How does a small protein hold on to a surface that mixes lysines and arginines with aromatic rings and exposed backbone? Charges need partners, oily patches need cover, and a buried polar group needs a hydrogen bond to replace the water it loses. The target is a cupin domain-containing protein from Comamonas, and the binder is an 84-residue minibinder. Every structure and every effect on binding here is computed, not measured.

Target sequence: MEETELNQSQDFIEAAAVPLRTKPSKYPKIFAQRMTGRDKQPIGYLLGITHFGVKLTTIHPGSISALHHQHTLQDDLIYVLEGEFTHYTGTQKHIFKSGMRAGFRAGGQAYHLRNFSESDATYIEIGNRIDGHAVIYLEDDLVALMDADGKWSFEQKNGQPY

Starting binder: QRLFAIDTSGFTLDQRGMYRLANVFLNRMYRQGLLGNMTEEEIVRRYKRFFYRNLGQPDDDDFDDEDEEAAFRIFREVLRVALQ

Folding the sequences together gives this model.
Amino acid sequence: MEETELNQSQDFIEAAAVPLRTKPSKYPKIFAQRMTGRDKQPIGYLLGITHFGVKLTTIHPGSISALHHQHTLQDDLIYVLEGEFTHYTGTQKHIFKSGMRAGFRAGGQAYHLRNFSESDATYIEIGNRIDGHAVIYLEDDLVALMDADGKWSFEQKNGQPY
Amino acid sequence: QRLFAIDTSGFTLDQRGMYRLANVFLNRMYRQGLLGNMTEEEIVRRYKRFFYRNLGQPDDDDFDDEDEEAAFRIFREVLRVALQ
């Protein structure tokens, strides 16, 4: 996409016009190596939406959406656009295909998605934004907390930094 | 809504989004009557919280340190216009 063609006042944007983002994981290094097949495209902020986030996420074959995690205050909604995921919530798993949706309420079961297929799979993720939110990782010695300045940081479950 | 306009020539898509975010935030503060009642330092501190709450989510990988620096630089430029 050429820089000069973007219009800051647009209330709409085509998802295909948003460049893929291939940023390194923010997880501590010992976990970040598991996140190499995930690309995210934040969409909502480009449209001025601030009370919730909207992202298009692509998971390449063999990769995961995130570490298995639980939200304390944020609700999430996932809508599968293309491809197939194995959805893990608590001890259960389900096959998610295009058109299927899942809600992950605050305080609910921990979850993540895996792409066991041979093709890329995509979903839209929508989640609210709320102060005091934390993320607890079911299978890893990891907690994400918002610090006094609002920045997210990672700790061990005993409160020690990484 | 007021547009607190700066020179955006050469902005990437992300930087245009950051510019839009800065305007959304400052319009919100303007509508609440808060801009005239705070120091510039306090306004910047509040924007950083807003930014991290909205875009710095721990498992999203949206922005690195360079992106964050650009976001806060853009915010200060927009804020300068808003305070005139």

Each mutant is made from, and compared with, the best design so far: the incumbent. All changes are in the binder.

## Mutant 1

What happens with valine in place of Arg28 and asparagine in place of Asp60? The pair is predicted to be harmless, and the incumbent stays. A first-helix hydrogen bond to target Thr50 goes, as do loop salt bridges to target Lys40, Lys55 and Arg129. These links appear dispensable here, or new contacts with target Asp149 compensate.

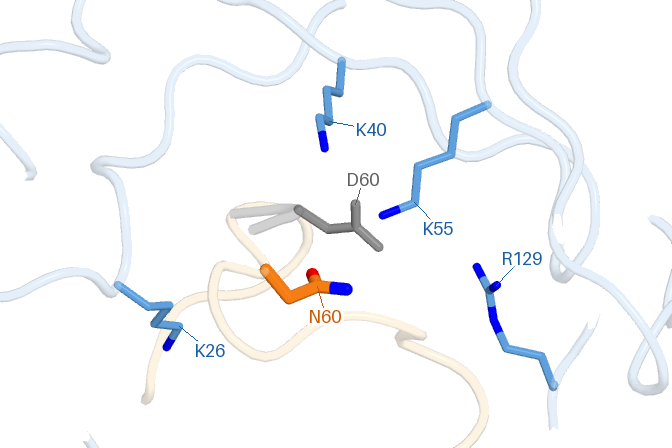
Asparagine (orange) in place of Asp60 (gray), with target Lys26, Lys40, Lys55 and Arg129 (blue). The close-ups each come from a single predicted structure, whose polar contacts are dashed; the discussion ignores those that don't recur across predictions.

## Mutant 2

What about glutamate in place of Arg20 and lysine in place of Glu68? Both charges reverse, yet the predicted effect is harmless, leaving the incumbent standing. Salt bridges to target Asp11 and Lys151 vanish. A new one between binder Arg49 and target Asp131 may offset them.

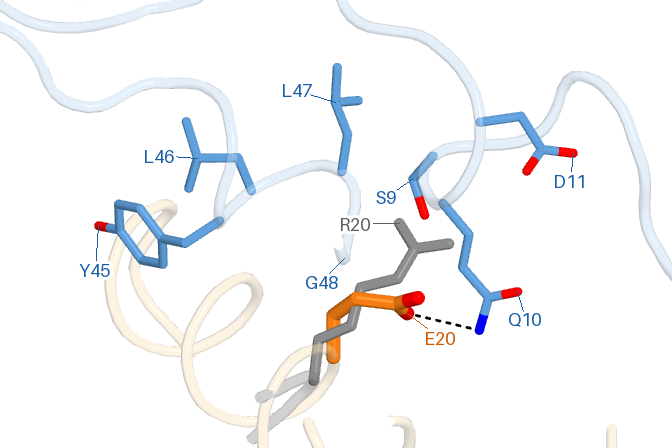
Glutamate in place of Arg20, with target Gln10, Asp11 and Leu46.

## Mutant 3

How do leucine in place of Thr12, serine in place of Arg28 and leucine in place of Arg49 fare? They are predicted to be harmful. Binder Leu12 finds new packing around target Pro19, but hydrogen bonds to target Thr50 and the Ala148 backbone disappear, and the binder shifts. Added oily contact may not repay that displacement.

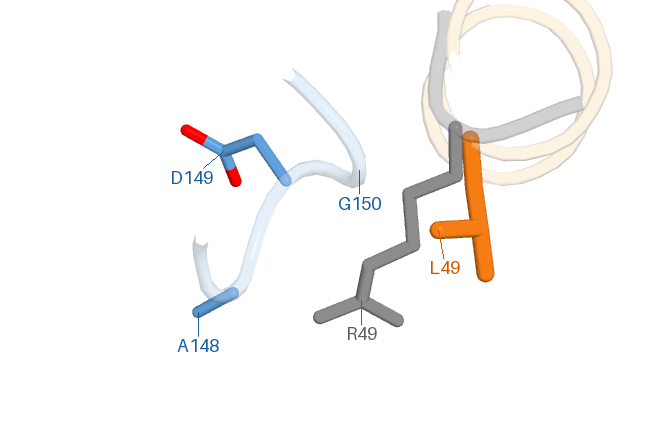
Leucine in place of Arg49, with target Ala148, Asp149 and Gly150.

## Mutant 4

What follows from isoleucine in place of Leu13, aspartate in place of Gly17 and glutamine in place of Arg28? The prediction is harmful. Binder Asp17 pairs with target Arg21, but Ile13 loses leucine's contacts with target Val18 and Leu46. Neighbouring polar links also break, suggesting a disturbed first helix.

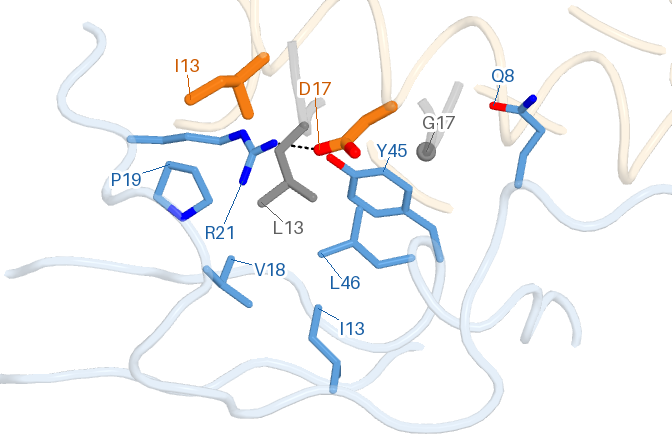
Isoleucine in place of Leu13 and aspartate in place of Gly17, with target Val18, Pro19, Arg21 and Leu46.

## Mutant 5

And glutamine in place of Gly17 with phenylalanine in place of Arg28? This mutant is predicted to be harmful. The glutamine bonds to the backbone of target Tyr45, while the phenylalanine finds no lasting partner. The binder moves and its Arg20 releases target Asp11, perhaps because position 17 has little room.

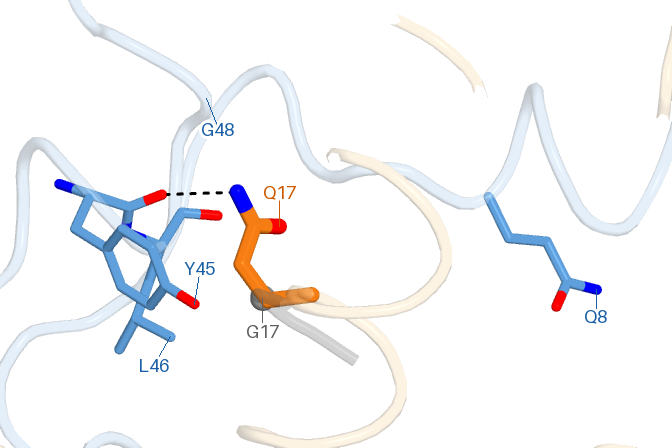
Glutamine in place of Gly17, with target Tyr45 and Leu46.

## Mutant 6

What of asparagine in place of Arg20, lysine in place of Leu21 and phenylalanine in place of Tyr52? Together they are predicted to be harmful. Binder Lys21 reaches target Tyr45 and Ile49, and Phe52 keeps the tyrosine's packing. Arg20's network is gone, but mutant 2 tolerated that, so the cause is unclear.

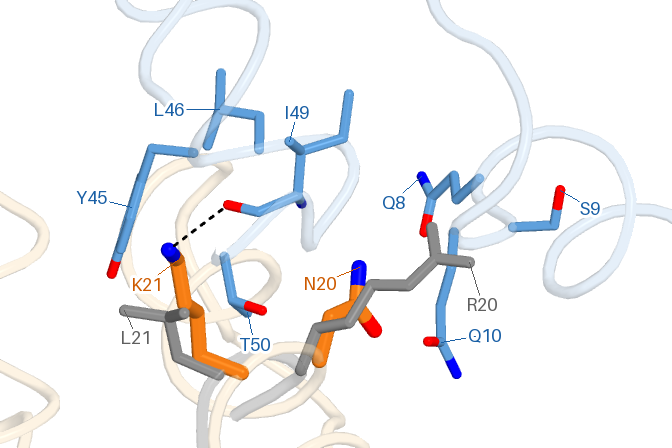
Asparagine in place of Arg20 and lysine in place of Leu21, with target Gln10, Tyr45, Leu46 and Ile49.

## Mutant 7

What does alanine do in place of both Arg53 and Pro58? The predicted result is harmful. The second helix loses a salt bridge to target Asp131. In the loop, proline lies against target Val135, Ala144, Trp152 and Phe154, whereas alanine reaches only Trp152. Either loss could be responsible.

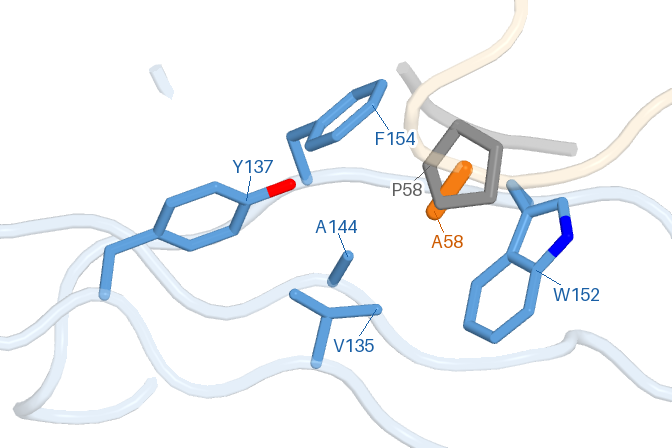
Alanine in place of Pro58, with target Val135, Ala144, Trp152 and Phe154.

## Mutant 8

How about histidine in place of Leu21, valine in place of Asn54 and proline in place of Gln57? The trio is predicted to be very helpful and becomes the incumbent. Where leucine only grazes the target, histidine packs against target Tyr45 and bonds to its backbone. Valine adds contact with the same ring. Proline trades a hydrogen bond to target Gln74 for packing against His133, Val135 and Trp152. Better nonpolar cover and a stiffer loop probably contribute, though no change is tested alone.

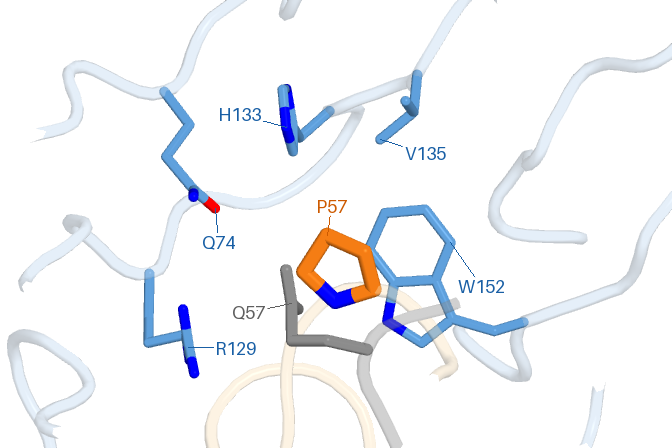
Proline in place of Gln57, with target Gln74, His133, Val135 and Trp152.

## Mutant 9

What comes of glutamate in place of Asp59, alanine in place of Glu68 and arginine in place of Glu77? They are predicted to be very harmful. Binder Glu59 keeps its charge but loses the salt bridges to target Arg38 and Lys40, suggesting that length matters. Ala68 drops the link to target Lys151, and position 77 stays off the interface.

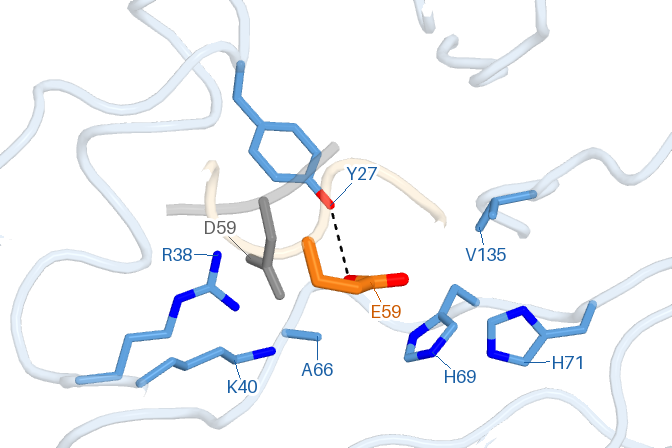
Glutamate in place of Asp59, with target Tyr27, Arg38 and Lys40.

## Mutant 10

What about lysine in place of Arg20, leucine in place of Phe50 and threonine in place of Tyr52? Strongly harmful is the prediction. The lysine gains a salt bridge to target Asp11, but the leucine leaves target Thr50, and the threonine loses a backbone bond to target Trp152. Removing two rings may unseat the second helix.

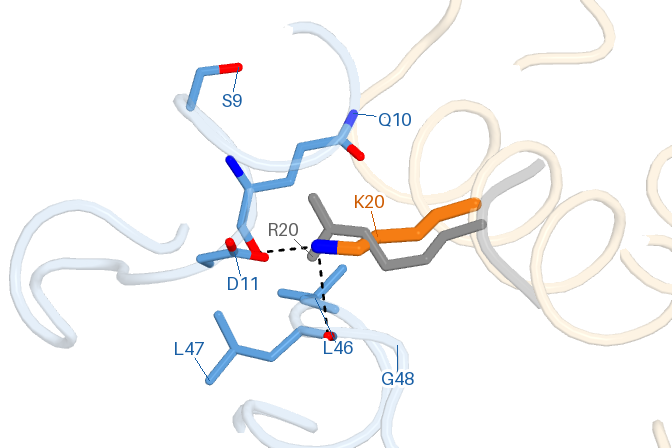
Lysine in place of Arg20, with target Gln10, Asp11 and Leu47.

## Mutant 11

How do histidine in place of Arg49, tryptophan in place of Pro58 and glutamine in place of Glu68 fare? The set is predicted to be harmful. Histidine gains contacts around target Asp131, while glutamine gives up the salt bridge to target Lys151. Tryptophan, perhaps too bulky, abandons proline's place by target Trp152 and Phe154 for Lys55 and Glu125.

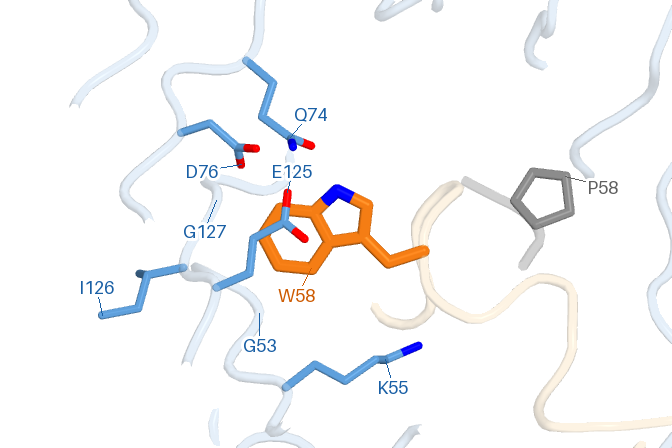
Tryptophan in place of Pro58, the old binder laid onto the new pose, with target Lys55 and Glu125.

## Mutant 12

And phenylalanine in place of Leu13, tyrosine in place of Arg28 and isoleucine in place of Leu55? These come out as harmful in the prediction. Isoleucine preserves its predecessor's contacts, but phenylalanine leaves target Leu46 and tyrosine misses target Thr50. Larger rings need not fit better.

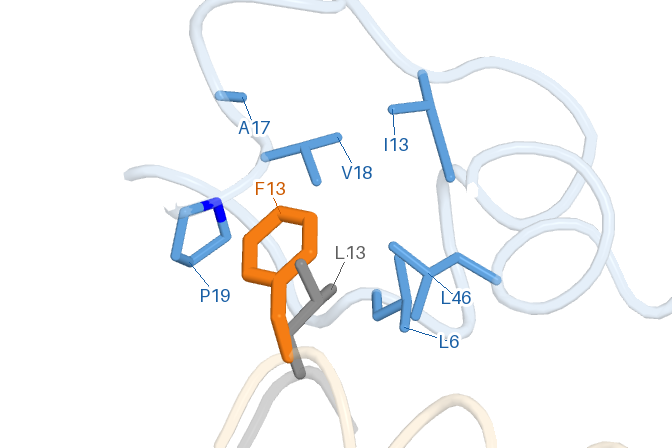
Phenylalanine in place of Leu13, with target Ala17, Val18, Pro19 and Leu46.

## Mutant 13

What happens with alanine in place of Gly17 and isoleucine in place of Val24? The pair is predicted to be helpful and takes over as incumbent. Both positions go from glancing contact to packing, alanine against target Tyr45 and Leu46, isoleucine against target Gly48. Each extra carbon plausibly fills a gap, and alanine also favors a helix.

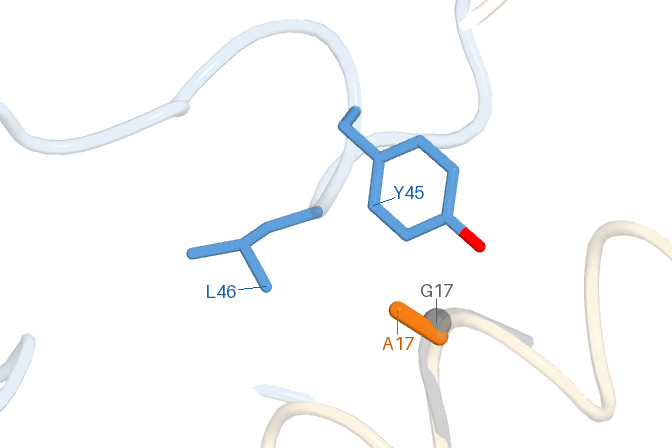
Alanine in place of Gly17, with target Tyr45 and Leu46.

## Mutant 14

What follows from valine in place of Ala17 and methionine in place of both His21 and Asp60? The predicted effect is severely harmful. Valine keeps alanine's partners, but Met21 loses histidine's hold on target Tyr45, and Met60 loses polar links to target Ser25 and Arg38. Methionine presumably cannot stand in for these hydrogen-bonding groups.

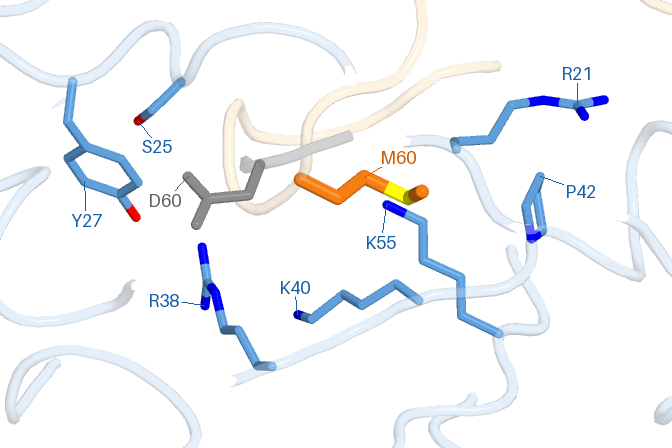
Methionine in place of Asp60, with target Ser25, Arg38 and Lys55.

## Mutant 15

What of aspartate in place of Tyr52 and glutamine in place of Arg53? This mutant is predicted to be very harmful. Packing against target Gly150 and Lys151 disappears, and the salt bridge to target Asp131 becomes a neutral hydrogen bond. The added negative charge may also suit this acidic neighbourhood poorly.

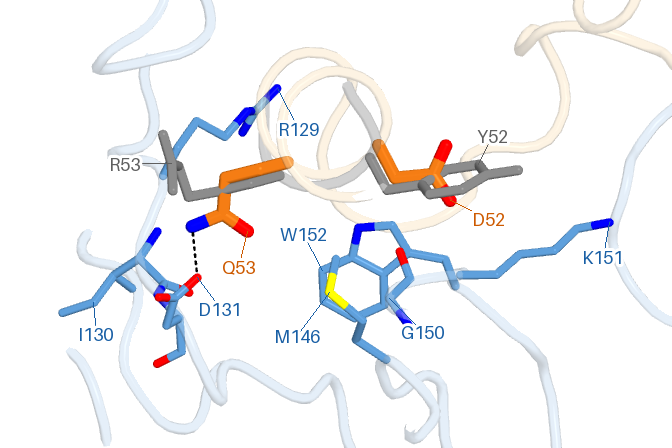
Aspartate in place of Tyr52 and glutamine in place of Arg53, with target Asp131, Gly150 and Lys151.

## Mutant 16

How about tryptophan in place of Tyr52 and leucine in place of Asp59? The outcome is predicted to be harmful. Tryptophan retains the tyrosine's contacts, so suspicion falls on leucine, which cannot form aspartate's salt bridges to target Arg38 and Lys40.

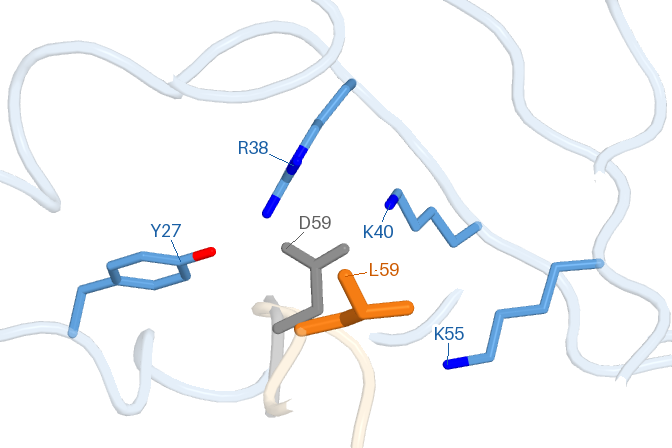
Leucine in place of Asp59, with target Tyr27, Arg38 and Lys40.

## Mutant 17

What comes of lysine in place of Pro57 and isoleucine in place of Phe63? Prediction marks them as harmful. Lysine gains salt bridges to target Asp76 and Glu125 but leaves the Trp152 patch, and isoleucine loses the ring's contacts with target Arg21 and Tyr45. The new charge pairs apparently do not repay the lost packing.

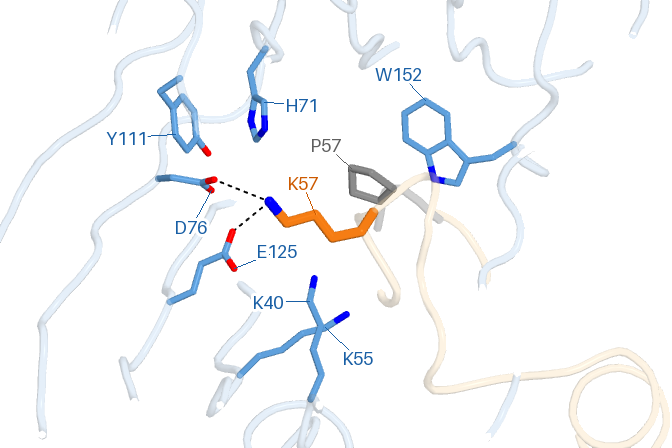
Lysine in place of Pro57, with target Asp76, Glu125 and Trp152.

## Mutant 18

And serine in place of Leu13 with glutamate in place of Phe63? They are predicted to be highly harmful. Serine only brushes target Leu46, while glutamate pairs with target Arg21 but leaves Tyr45. Uncovering these neighbouring hydrophobic residues is the likely cost.

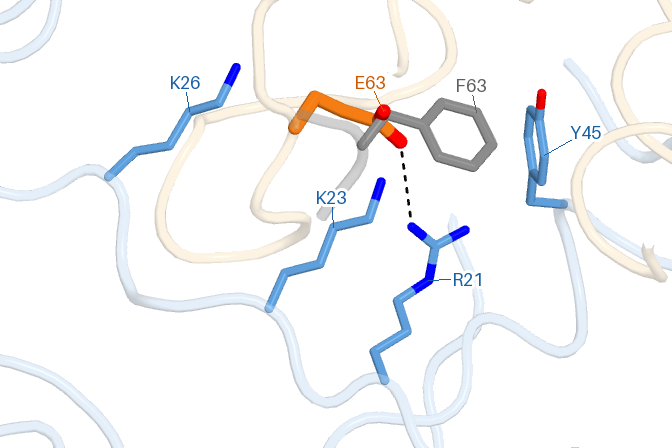
Glutamate in place of Phe63, with target Arg21, Lys26 and Tyr45.

## What the target wants

Mutant 13 is the best overall, with a confidently modelled interface and much better predicted binding than the start. It carries the changes that give Ala17, His21, Ile24, Val54 and Pro57.

Final binder: QRLFAIDTSGFTLDQRAMYRHANIFLNRMYRQGLLGNMTEEEIVRRYKRFFYRVLGPPDDDDFDDEDEEAAFRIFREVLRVALQ

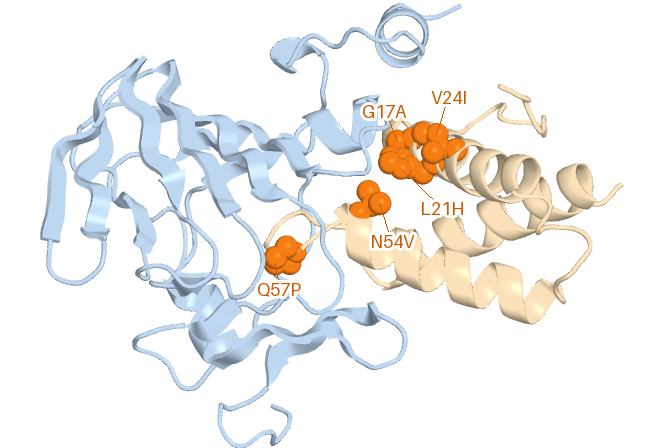
The final complex, target pale blue and binder pale orange, with side chains that differ from the start as orange spheres.

The predictions favor close-fitting cover on two target patches. Around target Tyr45 to Thr50, that means binder Leu13, a small Ala17, a hydrogen-bonding His21, and nonpolar Ile24, Phe50, Val54, Leu55 and Phe63. Around target Trp152, it means prolines at binder positions 57 and 58, with Tyr52 alongside.

Among charges, they favor a short acid at binder position 59, facing target Arg38 and Lys40, and arginine at 53, facing target Asp131. Those at binder positions 20, 28, 60 and 68 look more negotiable, though only in the starting design.

They disfavor side chains larger than alanine at position 17, bulk at 58, and trading packing for salt bridges. Since every mutant combines changes, these single-position preferences remain inferences.